The target was a DUF3455 domain-containing protein from the Methylococcaceae. Its site consisted mostly of β-strands, with adjoining loops and a little helix, and presented a mixture of charged, polar and nonpolar side chains.

The target sequence: MVKRKYKYLAGCLTVVLSVPCFSGIDELPESLRPPEAYRQLQTVHAKGDQIYQCTLEQGQYVWKVTAPDAALYDDNGNIVGNHYAGPIWEYKAGSKVRGNVVAKVDKSAEGAISWLLLEVVEHNGAGFLADVSYINRINTQMGLPPATPCGSNNPGAEKRSPYQADYVFYGK

The starting design, a helical minibinder of 73 residues: MTEIERLYAELSAESKRFADDVRREVERAGLSPALYEEAVRLLADGVASLEYRKKFAALGGDTAAVDRYLNEY

Structure prediction before any mutation:
């Protein structure tokens, strides 16, 4: 048995297909795993922006993320929700959750925003999000602060950085 | 180079800013340098957590830096 890692990729080395076994091939870092009692309920695909504001913080001008602004898609490419300030995930017209970051894994060397584990701290509405307790942000692309300088000549400037990510929702 | 110095050097700019903020608060409040070292090790593993925040607060640290880092998403 060829075992390069637990996940197996189900023998993907031998049977190379354009199969989903590459989906989530990055092993989820242990720090980003929800507690074991929670199971994966649904994954959505986000496309949109991280919104940054040039902010004086602790005596330094930095691009500070203020909100996401993204559409959420299912596996078929249909829009199924929105993601915005809070951070809040809204699914269809009926349910929302607000998350609080519990853990981060830096992905800036790969040109992307961090992978996250979030704990849901607020639910509104009915639907599957009412059962969600944890959220991963994974498979991030882009979204890093703008390359444009942030300094004393542009405080309060707002910039949008395009990003993509997968959000995995967990519940009992 | 110490383990902590090596780990710090490999951090992203965002993580370095957080580590620096923690160091400053540890020094200002007269807390143990071990709290700074713990933050650097957690960051090297990609972990910034409410557990650390609670510990930092319980030992008398101002949690503003931890809160800023966790809100940077």
């Amino acid at each position: 048995m060829v075992k390069r890692k637990y996940k197996y990729l189900a023998g993907c080395l031998t049977v190379v297909l354009s199969v989903p076994c590459f989906s989530g091939i990055d092993e989820l870092p242990e720090s980003l795993r929800p507690p074991e009692a929670y199971r994966q309920l649904q994954t959505v695909h986000a496309k949109g922006d991280q919104i940054y504001q040039c902010t004086l913080e602790q005596g330094q001008y930095v691009w500070k993320v203020t909100a996401p602004d993204a559409a959420l898609y299912d596996d078929n490419g249909n829009i199924v929700g929105n993601h915005y300030a809070g951070p809040i995930w809204e699914y269809k017209a009926g349910s929302k959750v607000r998350g609080n970051v519990v853990a981060k894994v830096d992905k800036s060397a790969e040109g992307a925003i961090s992978w996250l584990l979030l704990e849901v701290v607020e639910h509104n509405g009915a639907g599957f999000l009412a059962d969600v307790s944890y959220i991963n942000r994974i498979n991030t692309q882009m979204g890093l602060p703008p390359a444009t300088p942030c300094g004393s000549n542009n405080p309060g400037a707002e910039k949008r950085s395009p990003y993509q990510a997968d959000y995995v929702f967990y519940g009992k | 180079m110490t383990e902590i110095e090596r780990l710090y050097a490999e951090l992203s700019a965002e993580s370095k800013r957080f580590a620096d903020d923690v160091r400053r608060e540890v020094e200002r409040a007269g807390l143990s340098p071990a709290l700074y070292e713990e933050a650097v090790r957690l960051l090297a593993d990609g972990v910034a957590s409410l557990e650390y925040r609670k510990k930092f607060a319980a030992l008398g640290g101002d949690t503003a830096a931890v809160d800023r880092y966790l809100n940077e998403y």

All structures and binding effects described here were predicted by computation, and none was measured in a laboratory. Each mutant was made from the current lead, initially the starting design, and compared with it.

The first mutant combined E14→V/Y73→M. Binder E14, in helix 2, formed a salt bridge with target K104, while the C-terminal Y73 lay against target P68 and P87 and hydrogen-bonded through its backbone to Q50 and R137. Introducing the pair was predicted to lower binding, and no reliable pose emerged. Losing either the charge or the aromatic ring could have been responsible.

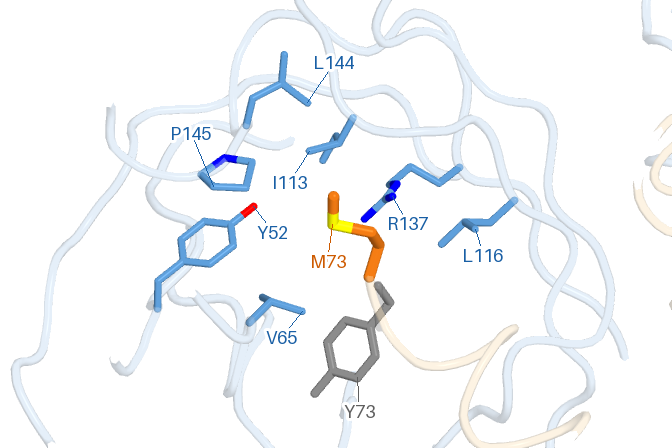
Y73→M is shown with the old side chain in gray, the new one in orange and target residues, including Y52, V65, L116 and R137, in blue. These views use one predicted model apiece and draw its polar contacts as dashes; the text goes by what most predictions agree on, which may be fewer bonds.

S12→W replaced a binder loop serine that hydrogen-bonded to target D106. Placed in the current lead, it shifted computed binding unfavorably. The binder could not be positioned with confidence, but a bulky indole would probably struggle to reproduce a small hydroxyl's bond to a carboxylate.

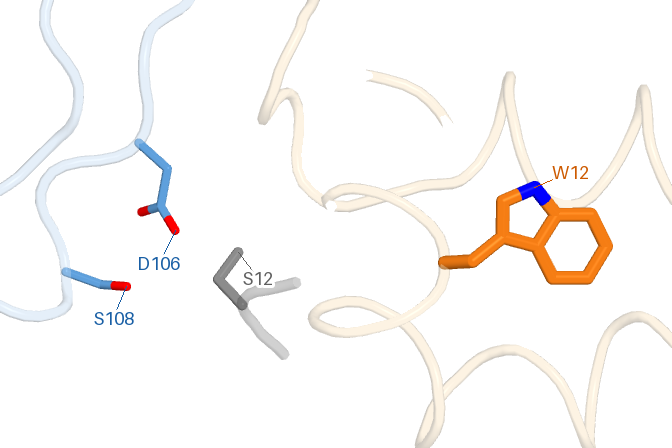
S12→W is overlaid on the earlier design's pose, beside target D106 and S108.

L50→F altered a leucine in binder helix 4 that only grazed target V102 and E119. This mutant was expected to bind less tightly than the current lead. Its placement was uncertain, so a poor fit of the rigid ring remained only a possible cause.

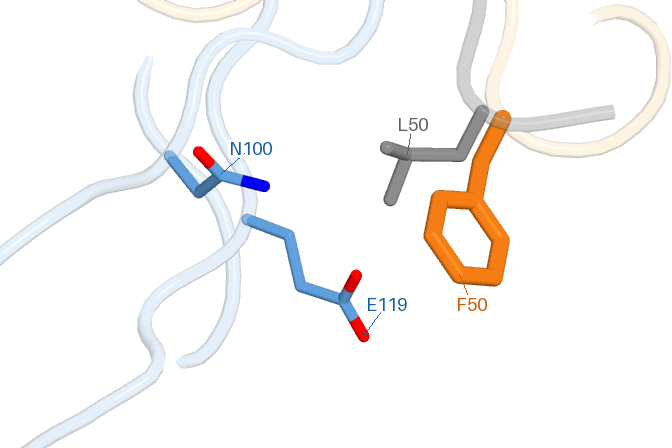
L50→F is overlaid on the earlier design's pose, near target N100 and E119.

R17→D reversed the charge of a helix 2 residue that brushed target Q60. Against the target, the mutant performed worse than the current lead in the prediction. No dependable complex was obtained, although the short aspartate may have lacked the reach of arginine.

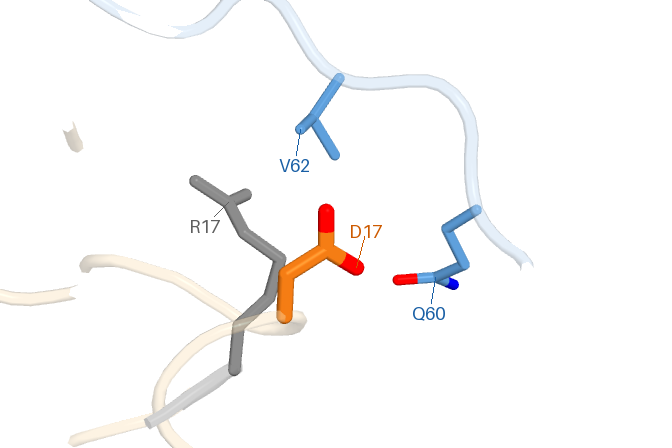
R17→D is superimposed on the earlier design's pose, with target Q60 and V62.

A64→R put a long, positive side chain in binder helix 5, where alanine had made no lasting target contact. Introducing it raised predicted binding, and the mutant became the current lead. The arginine had no steady partner either, so its contacts did not explain the gain.

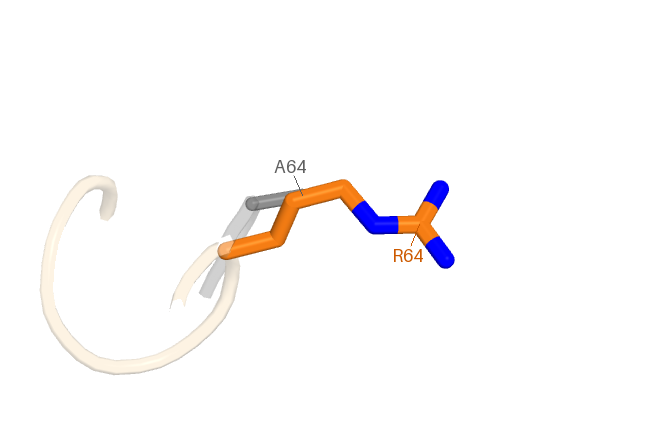
A64→R is shown with no target residue close enough to be drawn.

Next came L50→I. Binder L50 now rested on target V102, and their backbones were hydrogen-bonded. In the current lead, the change shifted modelled binding very unfavorably and left no trustworthy pose. Isoleucine branches closer to the backbone than leucine, which may have been hard to accommodate in this particular sequence context.

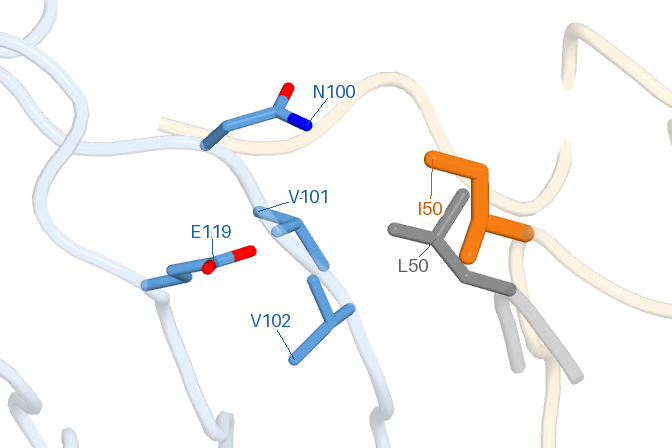
L50→I is shown with target N100, V101, V102 and E119.

A48→F enlarged a binder loop residue whose backbone hydrogen-bonded to that of target K104. The mutant was expected to bind more tightly than the current lead, and the change was carried forward with A64→R. The backbone bond persisted, and neighboring binder V47 settled against target V105. Since the ring gained no contact of its own, it may have helped by shaping the loop.

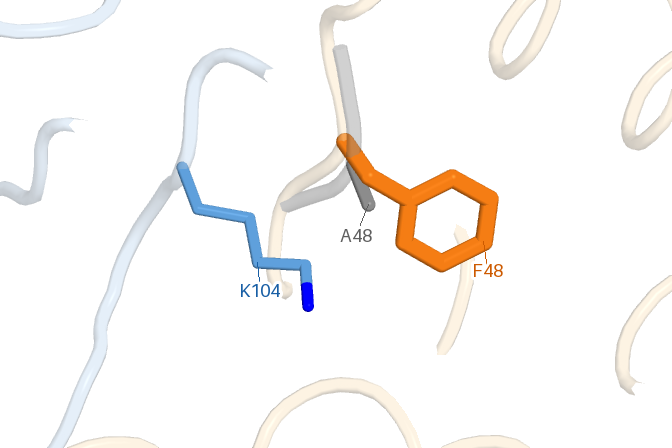
A48→F is shown beside target K104.

In R24→W/Y73→V, the helix 2 arginine had only skimmed target Q58. Binder Y73 had nestled against target V65, T66, A67, P68 and P87, with hydrogen bonds to the backbone of T66 and from its own backbone to Q50, R137 and Y167. The mutant was computed to perform worse than the current lead. W24 found no steady partner, and V73 lost T66 and Y167. Binder R17, R68 and L70 also parted from target V62, E57 and K104, respectively. Valine was plausibly too small to replace tyrosine, although the two changes were not separated.

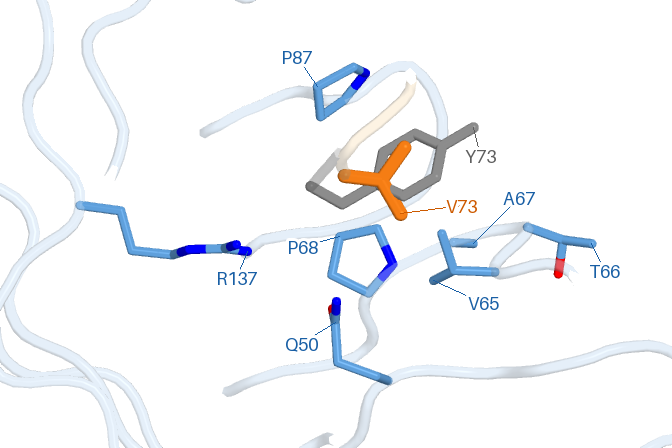
Y73→V is shown among target Q50, V65, T66, A67, P68, P87 and R137.

Y69→I replaced a helix 5 tyrosine that leaned on target K104 and hydrogen-bonded to it through the binder backbone. Introducing it sharply lowered predicted binding, and no convincing pose remained. A flat ring can cover the methylene groups of lysine, a role that the shorter, branched isoleucine probably filled poorly.

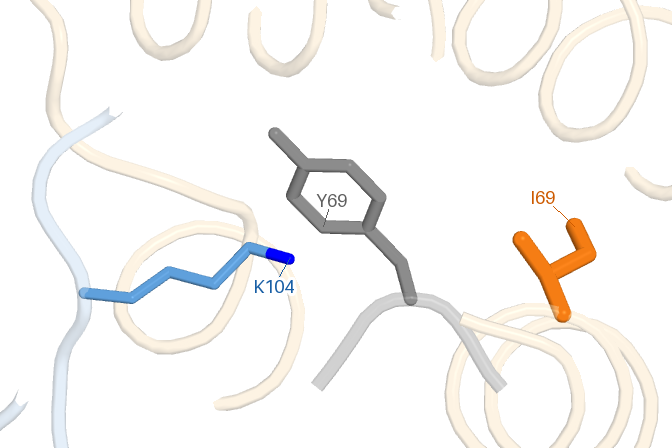
Y69→I is overlaid on the earlier design's pose, next to target K104.

F48→W returned to the binder loop residue paired with the backbone of target K104. When placed in the current lead, it caused a large unfavorable shift in computed binding. The backbone bond survived, but binder V47 lost contact with target V105, as did binder L70 with target K104. The larger indole may have displaced the surrounding structure.

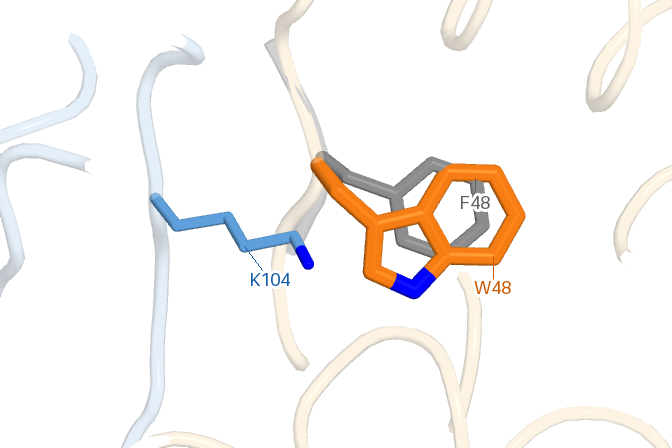
F48→W is shown beside target K104.

L50→Y put a phenol at the helix 4 position that touched target V102 and bonded to its backbone. The mutant was expected to bind far less tightly than the current lead. Both interactions remained, and binder E14 gained a salt bridge with target K104, so the contacts did not account for the decline. Together with L50→F, the result suggested that aromatic rings suited this position poorly.

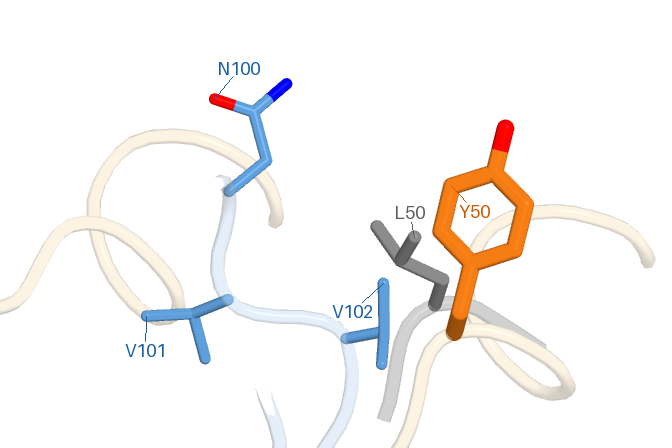
L50→Y is shown with target N100, V101 and V102.

L50→I was then tried again, with binder L50 still lying against target V102 and paired with its backbone. This time the mutant performed better than the current lead in the prediction, and replaced it. Isoleucine kept the same interactions, which left the gain unexplained. The only sequence difference from the earlier attempt was A48→F, so the nearby phenylalanine may have arranged this segment to accept a β-branched residue.

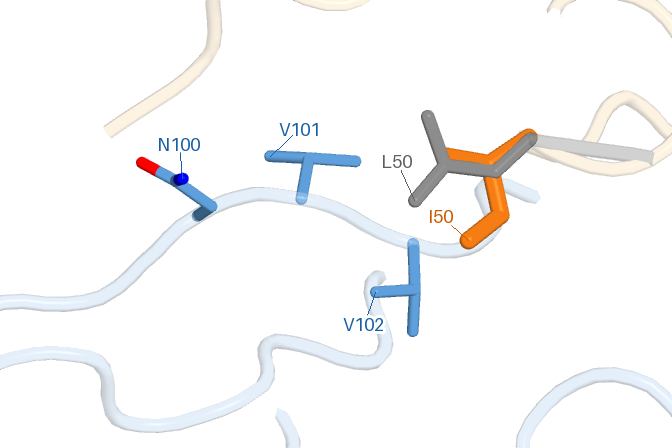
L50→I is shown with target N100, V101 and V102.

Y73→Q replaced the binder's terminal tyrosine, which covered target V65 through P68 and P87 and hydrogen-bonded to Q50, T66, R137 and Y167. Introducing glutamine greatly lowered modelled binding. Of those interactions, only the backbone bond to R137 remained, and binder E72 lost its salt bridge with target K104 and its packing against K104 and L116. The ring probably held the whole terminus in place in a way that a flexible amide could not.

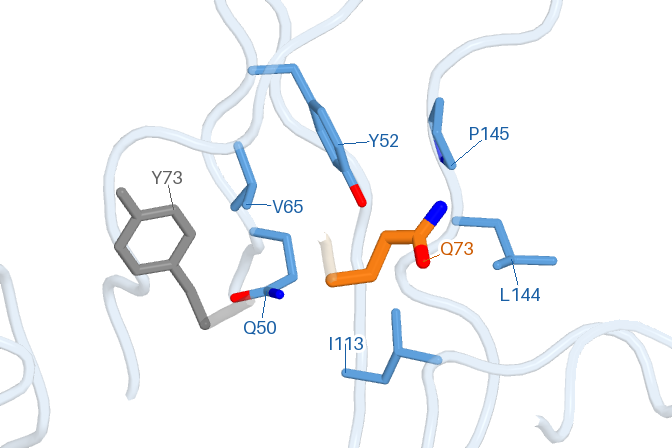
Y73→Q is shown with the old binder overlaid on the new pose, near target Q50, Y52, V65, I113, L144 and P145.

R17→T shortened the helix 2 arginine, which by now lay along target Q60 and V62. In the current lead, it shifted predicted binding unfavorably. Threonine made no persistent target contact, suggesting, as aspartate had, that this position needed length.

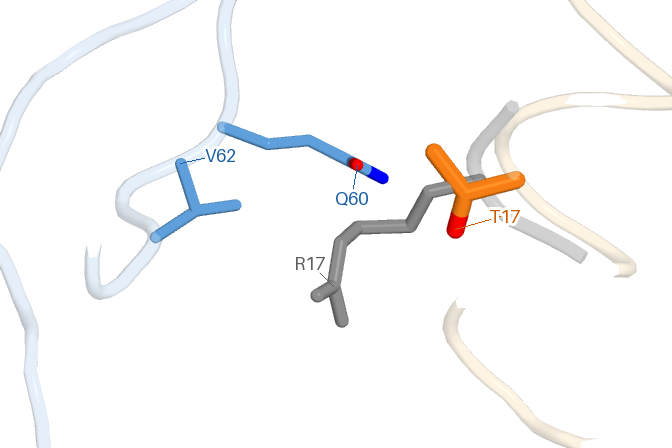
R17→T is shown with target Q60 and V62.

V47→Q/R68→L changed a binder loop valine in faint contact with target S31, K104 and V105, and a helix 5 arginine salt-bridged to target E57. The mutant was expected to bind more tightly than the current lead, and both changes were kept. Q47 lightly touched target E30 and S31, while L68 rested against E57. Binder S12 regained its hydrogen bond to target D106, and binder E14 its salt bridge to K104, despite approaching the like-charged D106. Binder G46 lost its backbone bond to D106. The benefit may have come from this wider rearrangement, and could not be assigned to either change alone.

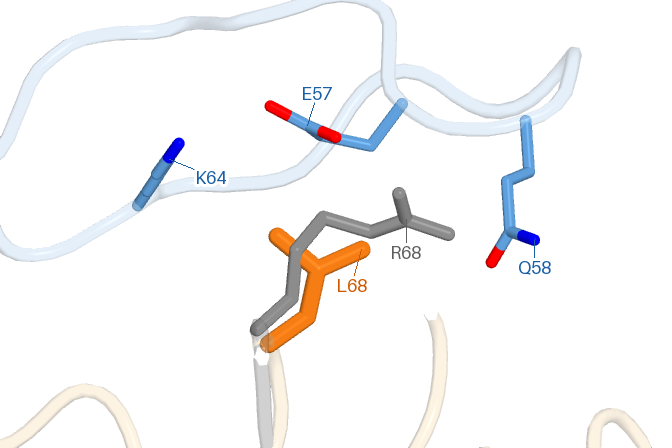
R68→L is shown with target E57, Q58 and K64.

F48→E put a carboxylate at the binder loop position bonded to the backbone of target K104. Introducing it was predicted to lower binding substantially, and no credible pose was found. Although a lysine was nearby, glutamate probably could not provide the nonpolar support that phenylalanine seemed to give the loop.

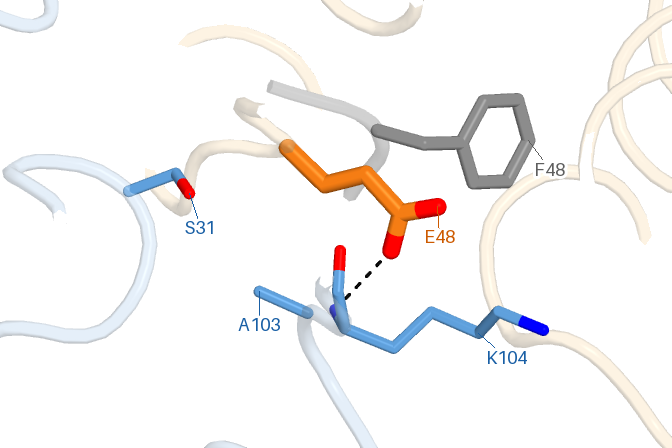
F48→E is shown with target S31, A103 and K104.

S15→T added a methyl group to a helix 2 serine that hydrogen-bonded to target D106. The change left computed binding about where it was, and the current lead was retained. Threonine made the same bond, suggesting that the methyl was tolerated but added little.

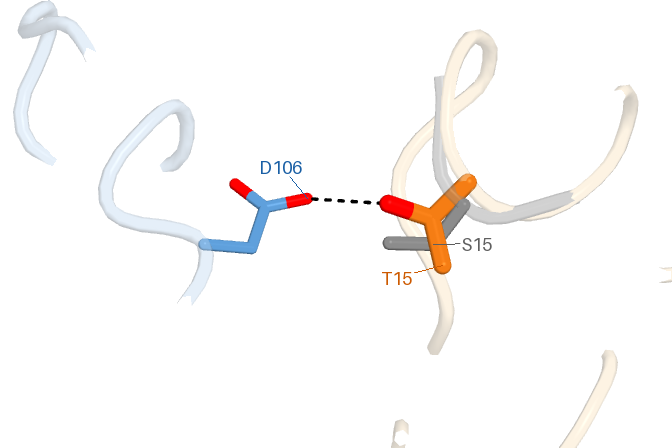
S15→T is shown beside target D106.

The best design overall carried V47→Q/A48→F/L50→I/A64→R/R68→L. It was predicted to bind far better than the starting design, with a confidently modelled interface.

Its sequence: MTEIERLYAELSAESKRFADDVRREVERAGLSPALYEEAVRLLADGQFSIEYRKKFAALGGDTRAVDLYLNEY

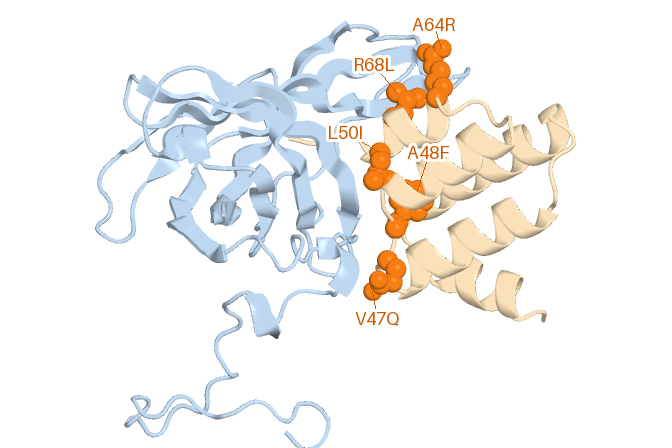
The final complex is shown with the target in pale blue, the binder in pale orange and the side chains that differ from the start as orange spheres.

The predictions favored a binder that paired its backbone at positions 48 and 50 with that of target K104 and V102. Position 48 did best with phenylalanine, ahead of alanine and far ahead of tryptophan or glutamate. Position 50 preferred an aliphatic side chain, with isoleucine surpassing leucine only once F48 was present. Tyrosine was favored at binder position 69, against target K104, and at 73, against the surface around target P68 and P87. Between them, binder E72 formed salt bridges with target K104 and R137, though it was never varied.

Around this core, the favored binder offered small hydroxyls at 12 and 15 to target D106, an acid at 14 to target K104, and a long arginine at 17 to target V62. Binder R64 ultimately formed a salt bridge with target E57, alongside L68, which was tested only together with Q47. The predictions argued against bulk at 12, short side chains at 17, an oversized or acidic residue at 48, aromatic rings at 50, and the loss of either interface tyrosine.